The target is a YafQ family toxin of a type II toxin-antitoxin system from Verrucomicrobiota.

Target sequence: MRRLVRTSQFKRDFKKRILIAADEVALADVLDRLVAGAPFEPRHRDHSVKGTRDRIRDCHVKSDLVLLYQIEGDIVILRRLGTHSDLFE

Starting nanobody, numbered sequentially along the chain: QVQLQESGGGLVQAGGSLRLSCAASGGTRYVSAMAWFRQAPGKAREFAAGITIGSGRTDYEDSVKGRFTISRDNAKNTMYLQMNSLKPEDTAVYYCAADLVGDDDEEIREEDMFYWGKGTQVTVSS

All structures and binding effects described here are computed predictions, not experimental results.

## Design 1: Y30Q, F114H, Y115F

Combining Y30Q in CDR1 with F114H and Y115F in CDR3 is computed to be strongly unfavorable against the starting nanobody, which remains the reference (the best design so far).

In the reference, Y30 lies against target L4, A28, L31 and D32 and hydrogen-bonds to D32. F114 rests on target F14 and K15, and Y115 hydrogen-bonds to target E24. The mutations remove hydrophobic surface and a bonding hydroxyl together, and the variant has no reliable placement on the target. Their separate effects are unknown.

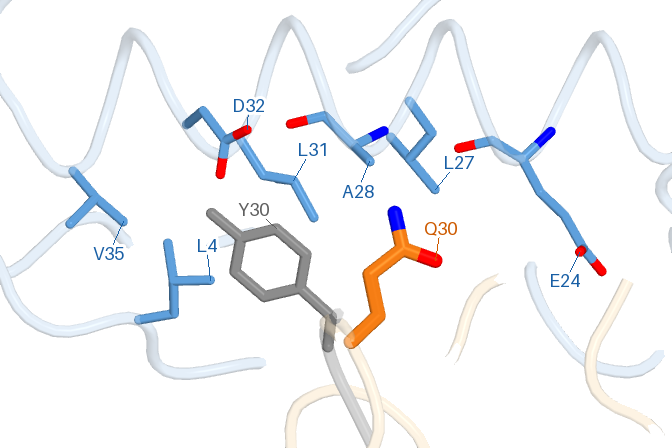
Y30Q laid onto the earlier pose near target L4, A28, L31 and D32, with the old side chain gray, the new one orange and target residues blue. The close-ups each come from a single predicted structure, whose polar contacts are dashed; the text follows the consensus of the predictions, so the two can differ.

## Design 2: L100V, V101Y

With L100V and V101Y in CDR3, the modelled interface improves, and this design becomes the reference.

V100 keeps the leucine's backbone hydrogen bond to target R6 and its contact with target F14. At 101, valine touches target F10 and L78, whereas tyrosine reaches F10, F14, L27 and L31. The larger ring probably covers this hydrophobic patch better, although the mutations are not tested separately. Binder D112 also stops resting against target K11 but keeps their salt bridge.

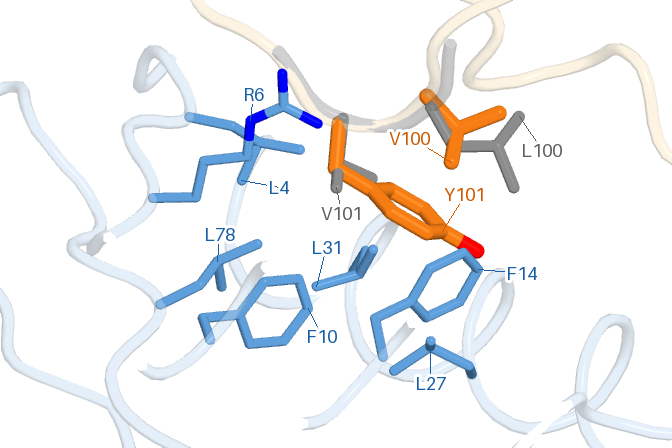
L100V and V101Y with target R6, F10, F14, L27, L31 and L78.

## Design 3: R29E, G102I, Y115R

R29E in CDR1, together with G102I and Y115R in CDR3, comes out far behind in the prediction and is discarded.

Binder R29 forms a salt bridge with target D32, so glutamate would put like charges together. G102 only grazes target L4 and R6, and isoleucine may crowd that spot or restrict the loop. Y115R replaces the hydrogen-bond partner of target E24. With no dependable pose for the variant, these remain possibilities.

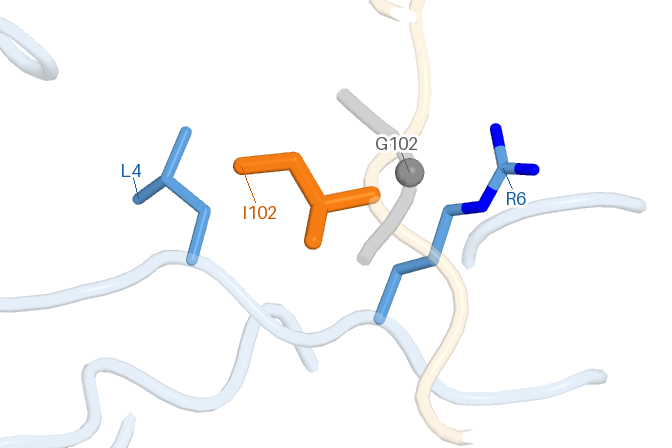
G102I laid onto the earlier pose beside target L4 and R6.

## Design 4: R29Y, Y30V, Y101F

The modelled interface deteriorates sharply with R29Y, Y30V and Y101F, so the reference stands.

The binder gives up the R29 salt bridge to target D32, along with Y30's hydrogen bonds to D32 and the ring that covers target L4, A28 and L31. Phenylalanine at 101 keeps an aromatic ring but lacks the hydroxyl. No trustworthy pose emerges, and the loss cannot be assigned to one mutation.

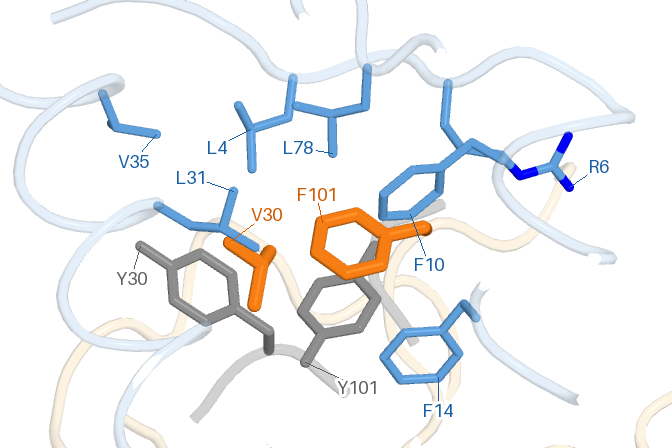
Y30V and Y101F with target L4, F10, F14 and L31.

## Design 5: D99Y

The single CDR3 mutation D99Y is computed to be highly unfavorable and is not kept.

Binder D99 forms a salt bridge with target R6. Tyrosine is neutral and much bulkier, and with it the nanobody no longer docks convincingly. Here the effect belongs to one position, which suggests that a small acidic residue facing R6 matters, whether through charge, size or both.

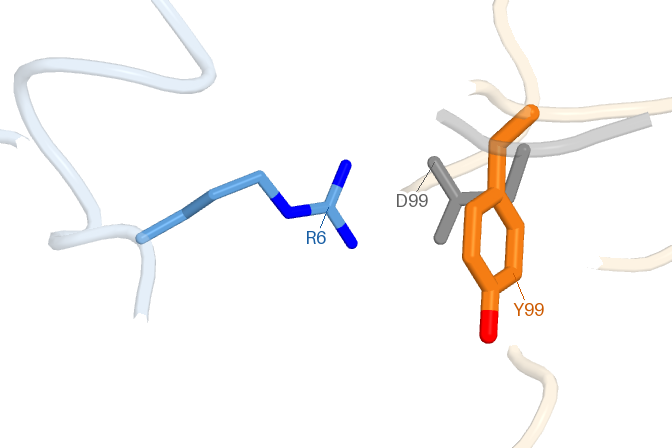
D99Y beside target R6.

## Design 6: Y30L, D99Y, G102E

Making Y30L, D99Y and G102E together leaves the design well behind the reference in the prediction, and none is retained.

Leucine at 30 is hydrophobic but cannot make tyrosine's side-chain hydrogen bonds to target D32. Glutamate at 102 might offer target R6 another acid, yet the pose is again uncertain. Since D99Y alone causes a large setback, we learn only that the other two mutations do not rescue it.

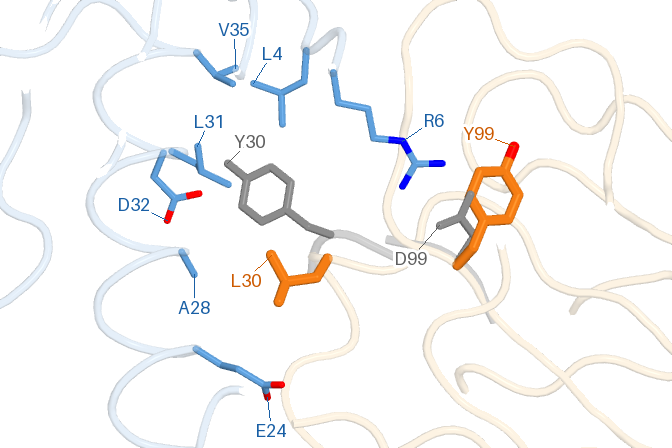
Y30L and D99Y laid onto the earlier pose near target L4, R6, A28, L31 and D32.

## Design 7: V100F, D103N

V100F and D103N in CDR3 come out about level in the prediction, leaving the reference in place.

F100 keeps the backbone hydrogen bond to target R6 but loses contact with target F14. N103 gives up the aspartate's salt bridge to target R3 and only brushes R3, L4 and V5. Meanwhile binder D112 settles against target K11, and binder R109 no longer holds its positive charge near that lysine. Gains and losses may cancel, or the lost contacts may matter little.

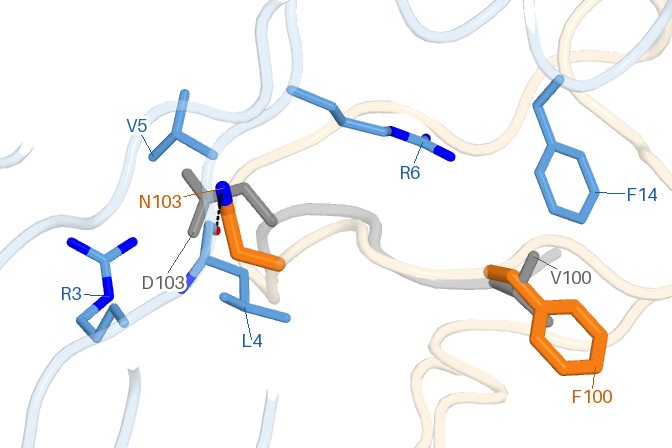
V100F and D103N with target R3, V5, R6 and F14.

## Design 8: Y30E, D99V, G102M

For Y30E, D99V and G102M, the modelled interface deteriorates severely, and the reference is unchanged.

The nanobody adopts a different pose, in which neither E30 nor V99 holds a consistent contact and M102 just skims target S8. Losing both the tyrosine against target L4, A28, L31 and D32 and the salt bridge to target R6 plausibly removes what holds the original orientation.

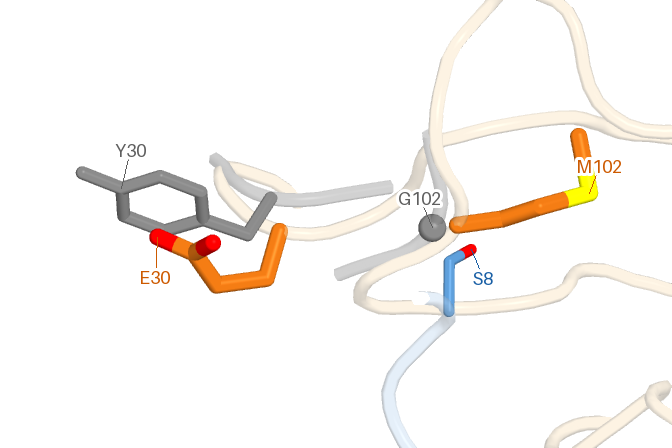
Y30E and G102M near target S8, with the old binder laid onto the new pose.

## Design 9: Y30N, D112E

Y30N paired with the CDR3 mutation D112E is computed to be unfavorable, and both are dropped.

Asparagine at 30 makes only a glancing contact with target A28, losing the ring's coverage and the hydrogen bonds to target D32. E112 preserves the salt bridge to target K11 and also lies against it. Binder E106 gains a salt bridge to K11, while Y101 gains a backbone hydrogen bond to target R6 but leaves F10. The losses at 30 are the likeliest cause, though this pair cannot prove it.

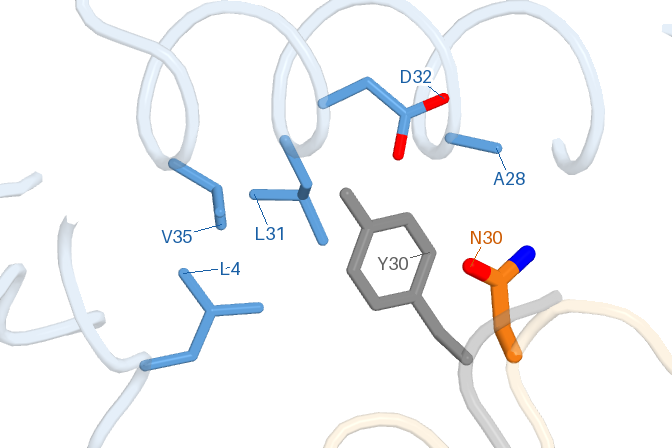
Y30N with target L4, A28, L31 and D32.

## Design 10: E111D

Shortening a CDR3 side chain with E111D is computed to be roughly neutral, so E111 stays.

Both binder residues hydrogen-bond to target K15 through their backbone. A main-chain contact can survive a change in side-chain length, which probably explains the tolerance.

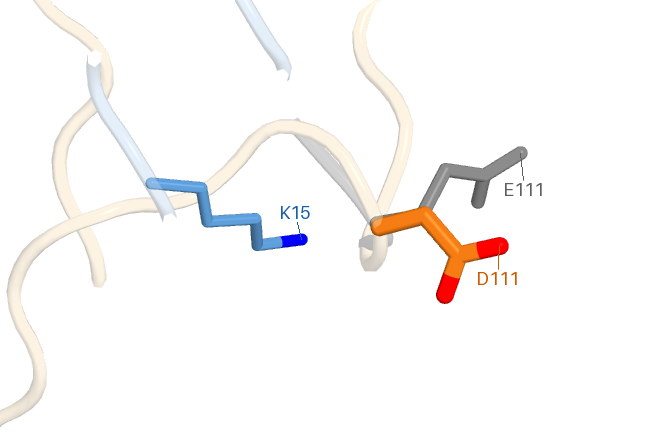
E111D beside target K15.

## Design 11: D103G

D103G comes out ahead in the prediction and joins L100V and V101Y in the new reference.

Binder D103 has a salt bridge to target R3 and rests on V5, while glycine has only a faint contact with target L4. The contacts do not explain the gain. Glycine may let CDR3 relax into a better conformation. As design 7 also suggests, this salt bridge appears dispensable.

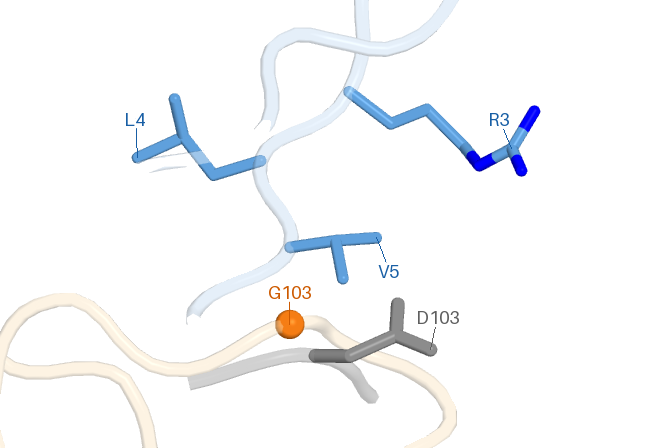
D103G with target R3, L4 and V5.

## Design 12: R29P

With R29P in CDR1, the design falls behind in the prediction and is set aside.

Binder R29 lies against target D32 and pairs with its charge. Proline trades this for a contact with target A28, probably too little in return. It also restricts the backbone, which may disturb the loop.

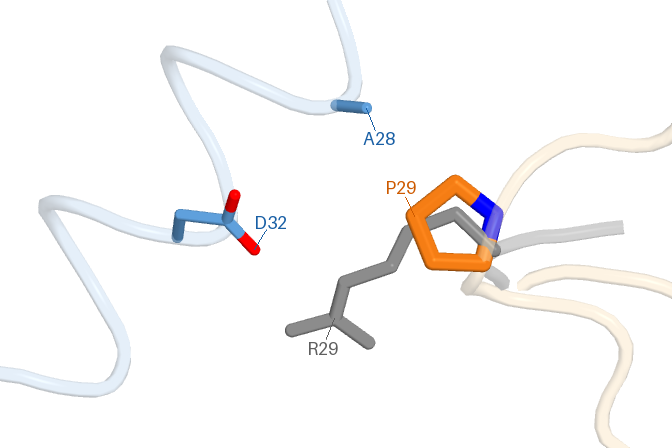
R29P with target A28 and D32.

## Design 13: Y30F

The modelled interface deteriorates with Y30F, and the reference keeps its tyrosine.

Phenylalanine still covers target L4, A28, L31 and D32, but the hydrogen bonds to the side chain and backbone of D32 disappear. Binder Y101 also loses contact with target F10. Because only a hydroxyl is removed, its bonds appear to matter in this pose. None of the other replacements tried at 30 offers both ring and hydroxyl either.

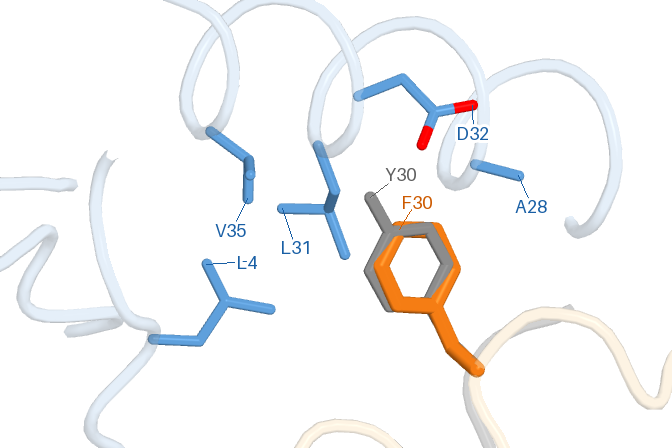
Y30F with target L4, A28, L31 and D32.

## Design 14: Y101R, E111Y

Introducing Y101R and E111Y in CDR3 is computed to be very unfavorable, and neither is carried forward.

Y101 in the reference occupies the hydrophobic patch of target F10, F14, L27 and L31, where a charged arginine would probably be costly to bury. Tyrosine at 111 could in principle keep the backbone bond to target K15, but it adds bulk and removes an acid. The variant's placement is too uncertain to separate these effects.

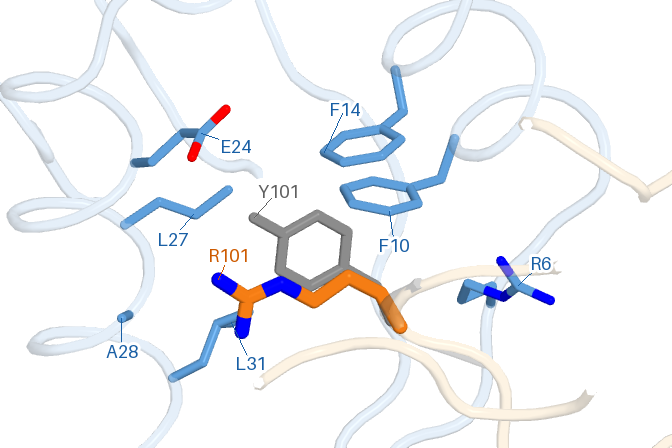
Y101R with target F10, F14, L27 and L31.

## Design 15: D104S

D104S in CDR3 leaves the modelled interface about as good as before and is not adopted.

Neither aspartate nor serine at this binder position has a lasting contact with the target, which fits the lack of effect. Binder Y30 stops resting against target D32, with no evident cost.

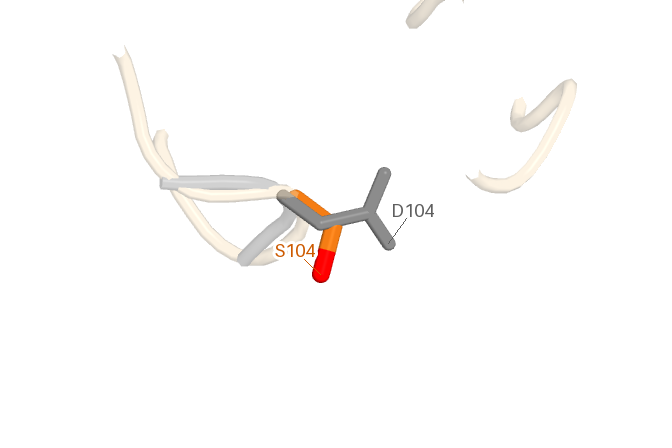
D104S, with no target residue close enough to be drawn.

## Design 16: T28S, R29Y, F114Y

T28S and R29Y in CDR1, with F114Y in CDR3, are computed to be favorable, and all three enter the reference.

The pose shifts. Where threonine has no stable contact, S28 lies against target E24 and bonds to it through its backbone. Y29 exchanges the salt bridge to target D32 for contacts with I18, E24, L27 and A28. Y114 keeps target F14 and K15 and adds I18. Binder Q1, in the framework, gains contact with target L19 and hydrogen bonds to E24 and the backbone of I18, while Y30 leaves target L4, A28 and L31.

The new contacts around target I18 and E24 apparently outweigh the losses, though no single mutation can take the credit. R29Y also appears in design 4, so its company seems to matter.

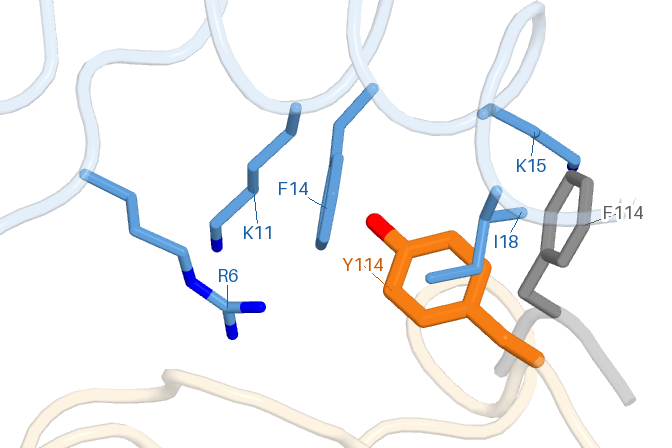
F114Y with target F14, K15 and I18.

## Design 17: Y29N, G102N, Y114Q

Y29N, G102N and Y114Q put the design far behind in the prediction, and the reference holds.

N29 keeps none of the tyrosine's contacts, and Q114 retains target F14 and K15 but loses I18. Binder Q1 loses its contact with target L19 and its hydrogen bond to I18, as well as one to E24, bonding instead to the backbone of L19. N102 gains a hydrogen bond to target R6, and Y101 picks up target F14 and L27. These gains apparently cannot replace the aromatic coverage around I18.

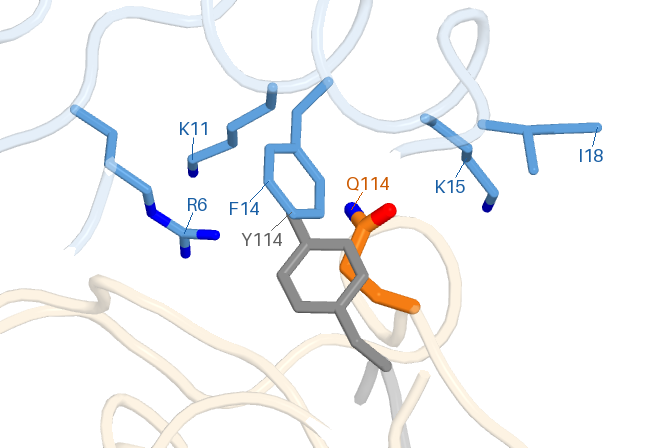
Y114Q with target F14, K15 and I18.

## The final design and the target's preferences

Design 16 is the best overall, carrying T28S, R29Y, L100V, V101Y, D103G and F114Y. It comes out far ahead of the start in the prediction, with a confidently modelled interface.

Final sequence: QVQLQESGGGLVQAGGSLRLSCAASGGSYYVSAMAWFRQAPGKAREFAAGITIGSGRTDYEDSVKGRFTISRDNAKNTMYLQMNSLKPEDTAVYYCAADVYGGDDEEIREEDMYYWGKGTQVTVSS

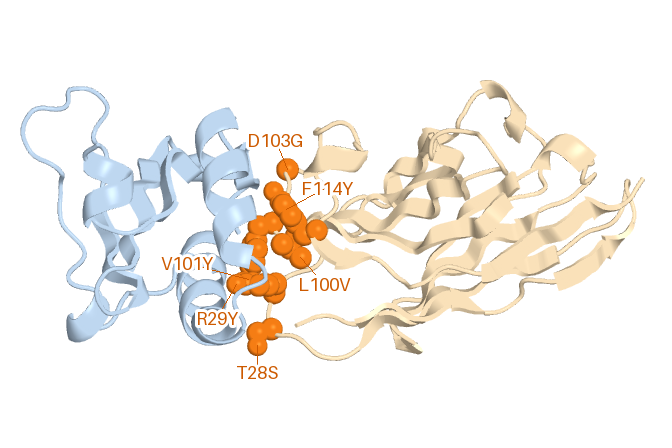
The final complex, with the target pale blue, the binder pale orange and side chains that differ from the start as orange spheres.

The predictions favor aromatic side chains over the target's helices. Binder Y29 covers target I18, E24, L27 and A28, and Y114 covers F14, K15 and I18. In the final pose, binder Y115 lies on target I18 and L19, while Y101 contacts L4 and L31 and hydrogen-bonds to D32. Position 30 prefers tyrosine in the earlier pose, but its role after the shift is untested.

They also favor acids facing the target's basic residues: binder D99 at R6, D112 at K11 and E106 at both. Binder V100 adds a backbone bond to target R6 and a hydrophobic contact with F14, while Q1 and S28 hydrogen-bond to target E24. Glycine is preferred to aspartate at binder position 103, and positions 104 and 111 tolerate the modest changes tried.

On their own, tyrosine at 99, proline at 29 and phenylalanine at 30 are computed to be unfavorable. Combined mutations also caution, less conclusively, against arginine at 101 and against replacing the rings at 29 and 114 with smaller polar side chains.